Reshaping a nanobody against a Pogseptimavirus tail protein

Target, the tail protein or possibly one domain of it: MSVLDQKTYDIILEEGADFGLRLRLKETELQCTQHPVTGNDENCVEVETPINLTYQEFTGSIADSLEDSATDIGSFTFQKTDAVNGVVDMSLGRAEVTAMLPYAQPTRDKYSPRIRFLGYYDVLVRDTQSDVVTRIMQGKVYFSDGVV

Starting nanobody: QVQLVESGGGLVQAGGSLRLSCAASGRTDGILGTGWFRQAQGKEREFVATIDWINGSTYYTNSVKGRFTISRDDATNTVYLQMNSLKPEDTAIYYCAALGFLVNESLGEIEIEIYWGQGTQVTVSS

Folding the sequences together gives this model.
């Protein structure tokens, strides 16, 4: 029995630094020309349109495990820096990063012994008009000690 | 590039059943989830159901709970919508949508894309 690869994006928080990551949300459709005789699609191009984020609310949480009893470690801040054009920035200030330090644990996931495991995160988007919730990101969160 | 092809629409009597299919092809390894949306004549497109490809979680709009079931066949990258106990209010064009995730390394950004199919008509006669 094979295990399917899960699409994840791991985050490394840096000691003493702010964290920031820009997200771009867009829609893509394929637009094709119909062959005048056969009716078959041909000459297809992708058309991209930004998603207007005005009615989209973002949450992102970090927990120490994937279980229901997990301890909440913290939450990312989201700012819609260009909502009409689908741009939102996901961040943690350095004070929040420092406050998470007691949760960091040694790990074998990374080659460097200065990198510790912090927890798991996901990012959820709620459409406030339909109340639909979608997970758009998930992964592991690590903490990197400063370099002397 | 992800391409979505819907099928399974048609005309059915109230109380009947249909199964819609959404086959995904192309760069499917980045797909996080698939959903069904519908648009009745003269109305805005509305959410019907979603399935998360990572953990299998499903979510439904209230008007279809208990009647519609979304499922996925991992081997064929095909998502199904089983529609039972159909009502005339379910008449609409049903669209498949897929949520994709891409790391744009040159910009250091995450791109999150929704890919749309062309739709399949479902008509429920009273």

The site centres on target strand L21 to L30, with which the binder's CDR3 pairs backbone to backbone. It also takes in the target's loop D5 to Y9 and its strand residues between V132 and Q138. Numbering runs sequentially along each chain, not by an antibody scheme.

None of these binders has been made or tested; all structures and binding effects are predictions. Each round changes the reference, the best design so far, which is replaced only when a variant beats it.

Problem 1. Is binding gained or reduced with D29Y?

Solution. Neither; predicted binding is about the same. This CDR1 aspartate only grazes target K7, and tyrosine merely brushes target L4 to K7.

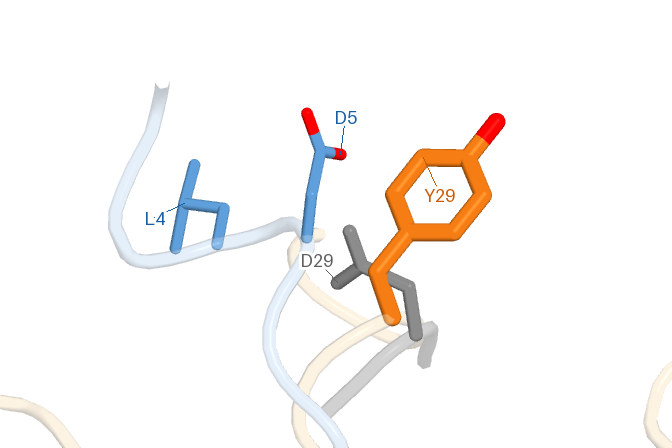
D29Y near target L4 and D5, with the old side chain gray, the new one orange and the target blue. Here and below, any dashes link polar atoms that lie close in one sampled model; only those that persist from model to model count as bonds in the text.

Problem 2. Would I54L/E111N tighten or loosen the grip on the target?

Solution. Neither, the prediction suggests. In CDR2, leucine keeps target Q138 and trades Q6 for K7. In CDR3, N111 still lies against target K26 without the salt bridge, so that charge pair may be dispensable.

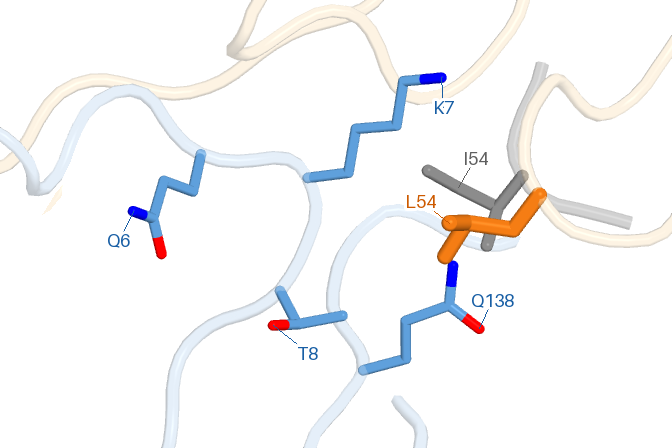
I54L with target Q6, K7, T8 and Q138.

Problem 3. What is your verdict on I110V/I112L: a help, a hindrance or neither?

Solution. A predicted hindrance. Both CDR3 positions keep their backbone hydrogen bonds. The shorter V110 loses target M137, while L112 still meets target L25 and I136. Hydrophobic fit may suffer, but either change could be responsible.

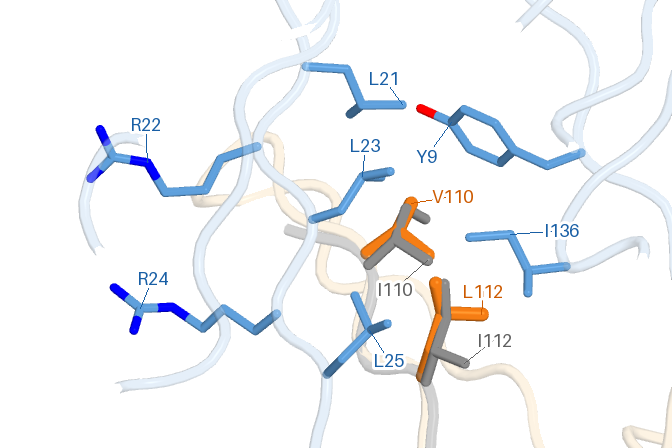
I110V/I112L with target Y9, L21 to L25 and I136.

Problem 4. How would you describe the impact of L99D/F101V on binding?

Solution. Negative, as modelled. In CDR3, L99 rests on target I136, which aspartate hardly reaches. F101 covers target K7, Y9 and M137, whereas valine keeps only M137. Lost nonpolar contact is a likely cause.

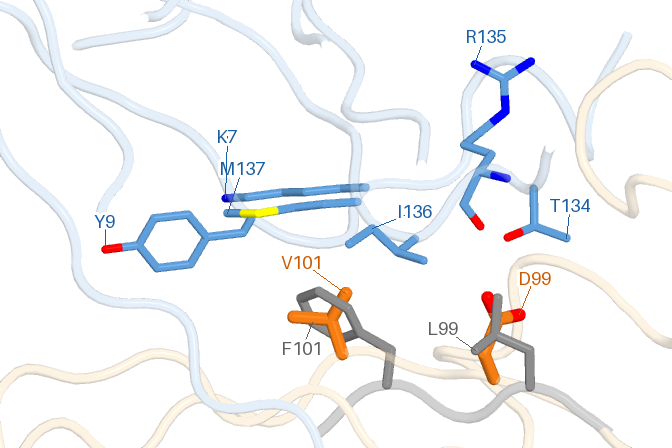
L99D/F101V with target K7, Y9, I136 and M137.

Problem 5. Does N55W leave affinity intact?

Solution. Yes, predicted affinity is essentially intact. This CDR2 asparagine skims target R135, and tryptophan, for all its bulk, only skims R135 and Q138.

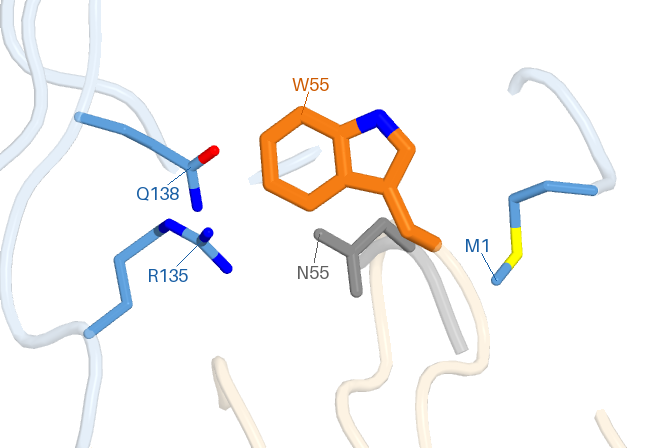
N55W with target M1, R135 and Q138.

Problem 6. Does L32W/F101Y improve complementarity at the interface?

Solution. No, computed binding worsens. In CDR1, W32 keeps target K7 and I136, adding M137 and a hydrogen bond to the R135 backbone. Y101 gives up target M137 and bonds to the T8 backbone. The added contacts do not explain the decline; the larger rings may fit awkwardly.

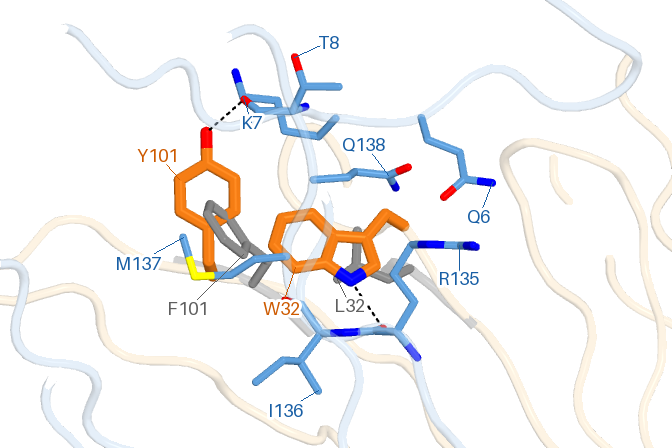
L32W/F101Y with target K7, T8 and R135 to M137.

Problem 7. Is binding gained or reduced with I110L/Y115F?

Solution. Reduced, in the prediction. L110 keeps all of isoleucine's partners, and F115, late in CDR3, keeps target T28 and adds L4. Binder I54 leaves target Q6, but it also does so harmlessly in round 1, so the contacts offer no clear cause.

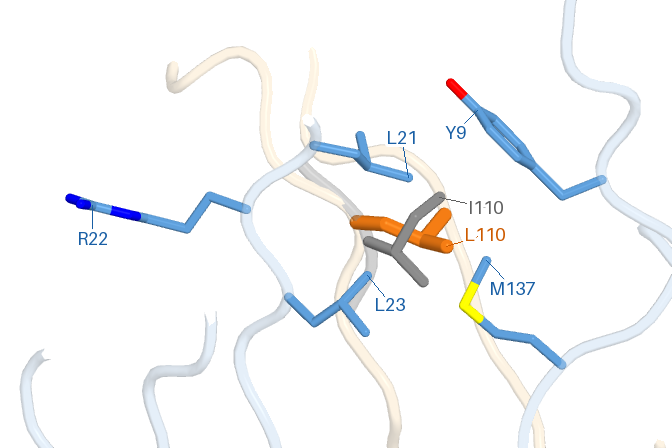
I110L with target Y9, L21, L23 and M137.

Problem 8. Would D52N tighten or loosen the grip?

Solution. It is expected to loosen it. The neutral amide forfeits this CDR2 position's salt bridge to target R135. Binder L32, F47 and F101 also lose target I136, V132 and K7 respectively, suggesting that the charge pair steadies a wider area.

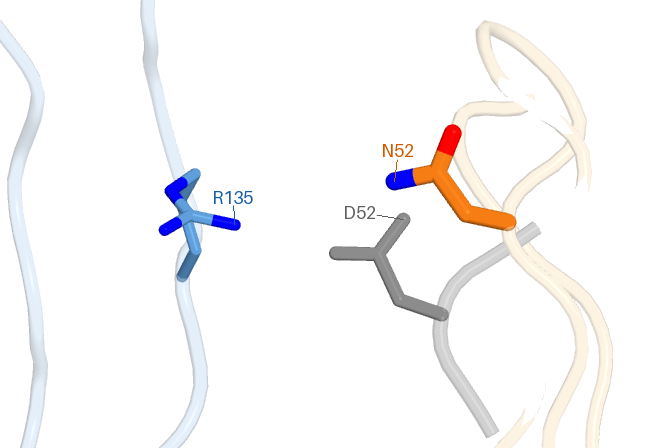
D52N with target R135.

Problem 9. Is Y115G a help, a hindrance or neither?

Solution. A hindrance to modelled binding. Tyrosine leans on target T28, whereas glycine makes no lasting contact, and the binder sits differently. Losing the ring and freeing the backbone may unsettle this end of CDR3.

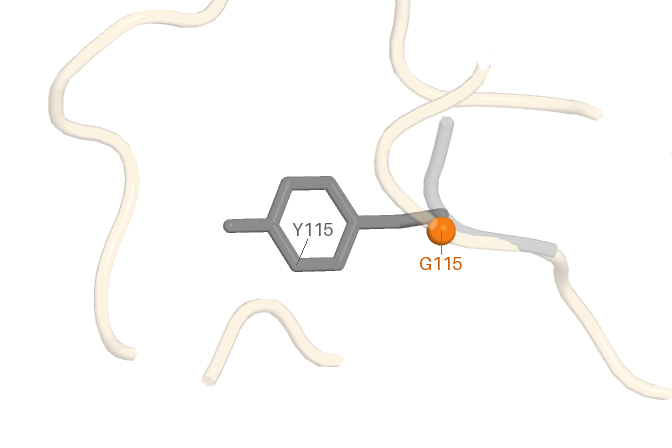
Y115G, with the old binder laid onto the new pose.

Problem 10. What impact does F101M have on binding?

Solution. A positive one, as predicted, and this variant replaces the starting design as the reference. Methionine keeps target Y9, exchanges K7 and M137 for Q6 and T8, and forms a backbone hydrogen bond with Q6. Binder R27 gains a salt bridge to target D5, and binder L102 reaches target V3. A flexible side chain may let CDR3 settle along this loop.

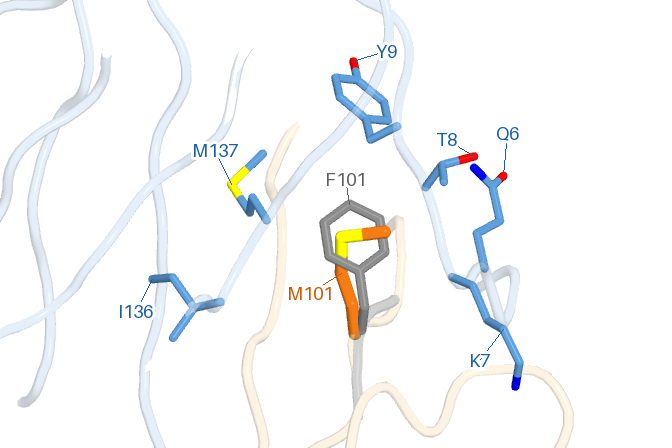
F101M with target Q6 to Y9, I136 and M137.

Problem 11. Does V103P/I110V/E113T leave affinity intact?

Solution. Yes, computed affinity holds, and the reference stays. Among these CDR3 changes, proline keeps target Y9 but loses Q6 and a backbone bond to L4, while V110 retains its partners. T113 sheds both a salt bridge to target K26 and a like-charge approach to E46 and E48. Gains and losses may cancel.

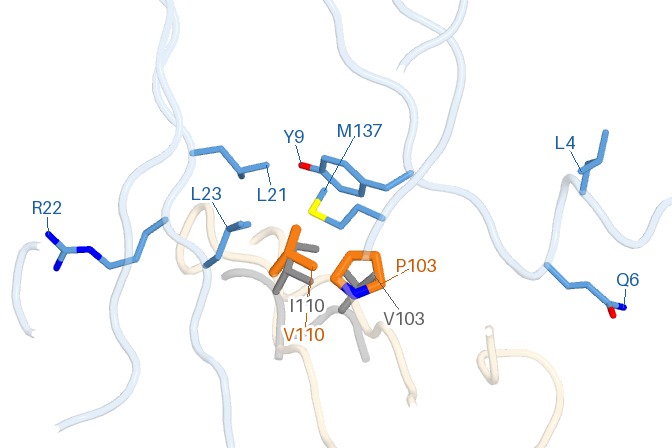
V103P/I110V with target L4, Q6, Y9, L21, L23 and M137.

Problem 12. Does I31G/I112V improve the fit to the target?

Solution. No, predicted binding becomes far worse. G31 loses the hydrogen bond from its backbone to target K7, and CDR1 neighbours D29 and L32 also let go of K7. V112 keeps isoleucine's contacts. This points toward a loosened CDR1, though neither change is tried alone.

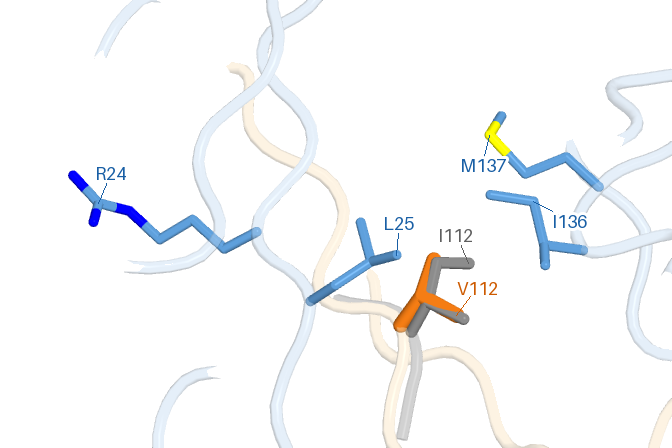
I112V with target R24, L25, I136 and M137.

Problem 13. Is binding gained or reduced with L32I/E113T?

Solution. Gained, as modelled, and both changes enter the reference. I32 meets target K7 and I136, as leucine does. T113 still touches target K26, without the salt bridge or the hydrogen bond to T28, and removes a negative charge near target E46 and E48. Less repulsion may help, although E113T brings no net gain alongside the other changes of round 11.

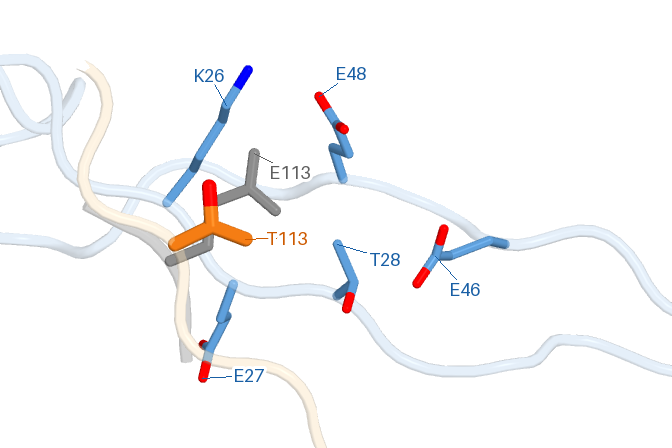
E113T with target K26, T28, E46 and E48.

Problem 14. Would G33S/D52E/V103P tighten or loosen the grip?

Solution. Tighten it, by prediction, so all three are carried forward. S33 in CDR1, like glycine, has no stable target contact. E52 preserves the salt bridge to target R135, P103 stays on target Y9, and binder T113 picks up target T28. Longer reach or stiffer loops could contribute, but the contacts single out no cause.

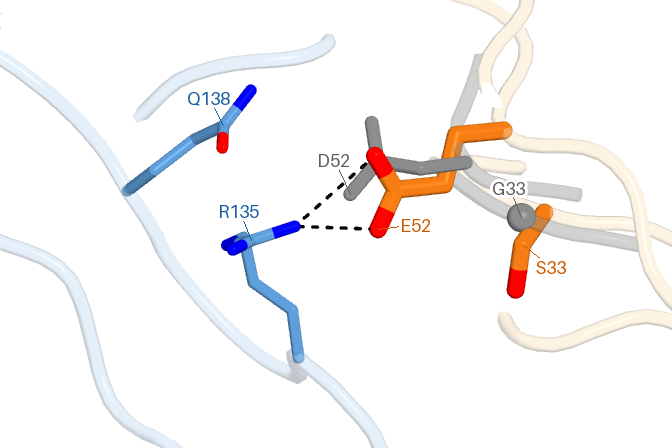
G33S/D52E with target R135 and Q138.

Problem 15. What is your verdict on I32L/I110V: help, hindrance or neither?

Solution. Neither, really; expected binding is similar and the reference stands. Both side chains remain aliphatic and keep their partners, including target I136 for L32 and target M137 for V110.

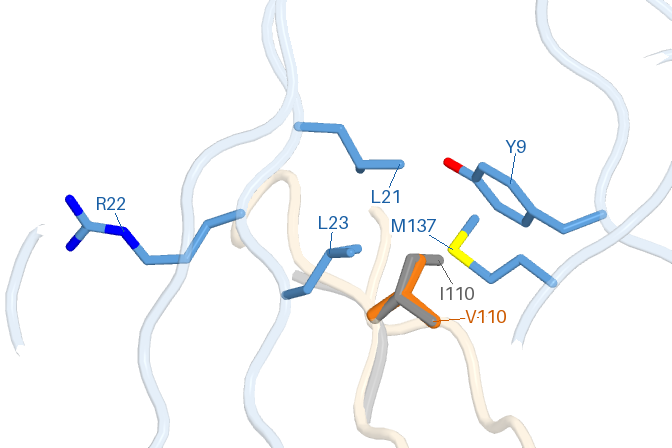
I110V with target Y9, L21, L23 and M137.

Problem 16. How would you describe the impact of E52K/M101P?

Solution. Strongly negative for predicted binding. Lysine puts a positive charge beside target R135, turning attraction into likely repulsion. Proline loses target T8 and Y9 and only grazes I136. Binder I31, W53 and I54 also part from target K7. The two effects cannot be separated.

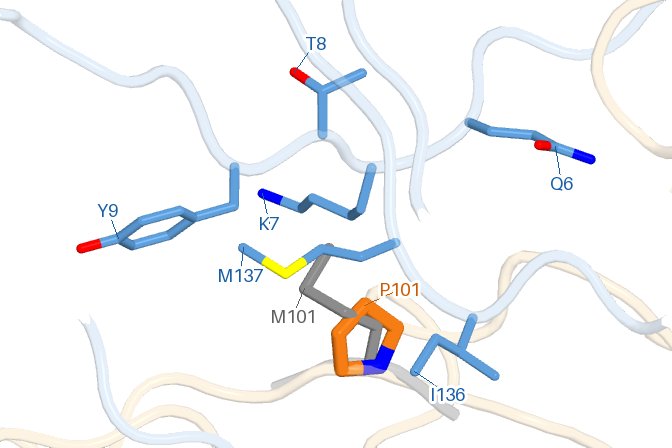
M101P with target Q6 to Y9, I136 and M137.

The best design comes from round 14. It carries L32I/G33S/D52E/F101M/V103P/E113T and is predicted to bind far better than the start, with a confidently modelled interface.

Final nanobody: QVQLVESGGGLVQAGGSLRLSCAASGRTDGIISTGWFRQAQGKEREFVATIEWINGSTYYTNSVKGRFTISRDDATNTVYLQMNSLKPEDTAIYYCAALGMLPNESLGEIEITIYWGQGTQVTVSS

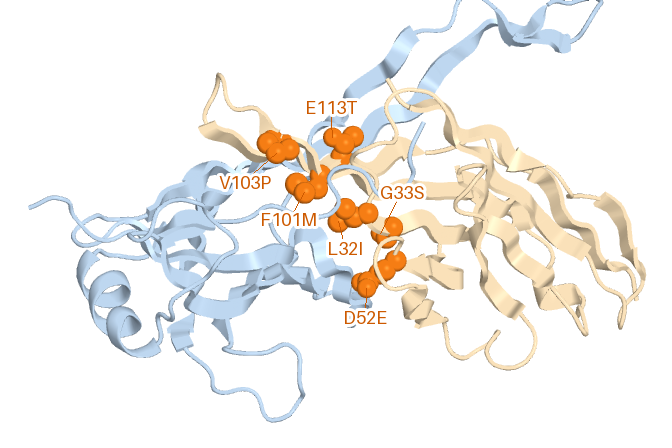
The final complex, with the target pale blue, the binder pale orange and side chains that differ from the start as orange spheres.

The predictions favor a binder whose positions 110, 112, 114 and 116 pair with the backbone of target R22 to T28. Isoleucine suits 110 and 112, facing the target's hydrophobic L21, L23, L25, I136 and M137. Valine can serve at 110, whereas leucine there, or either replacement at 112, appears only in losing pairs.

Around that strand, they favor an acid at binder 52 for target R135, methionine at 101 against target T8 and Y9, and leucine or isoleucine at 32. Neutral threonine suits 113, near the target's acids. Binder I31, L99 and Y115 are best retained, while extra bulk at 29 or 55 brings no evident benefit. Avoid asparagine or lysine at 52 and glycine at 115. Glycine at 31, tryptophan at 32, aspartate at 99 and valine, tyrosine or proline at 101 also warrant caution, though each is seen only alongside another change.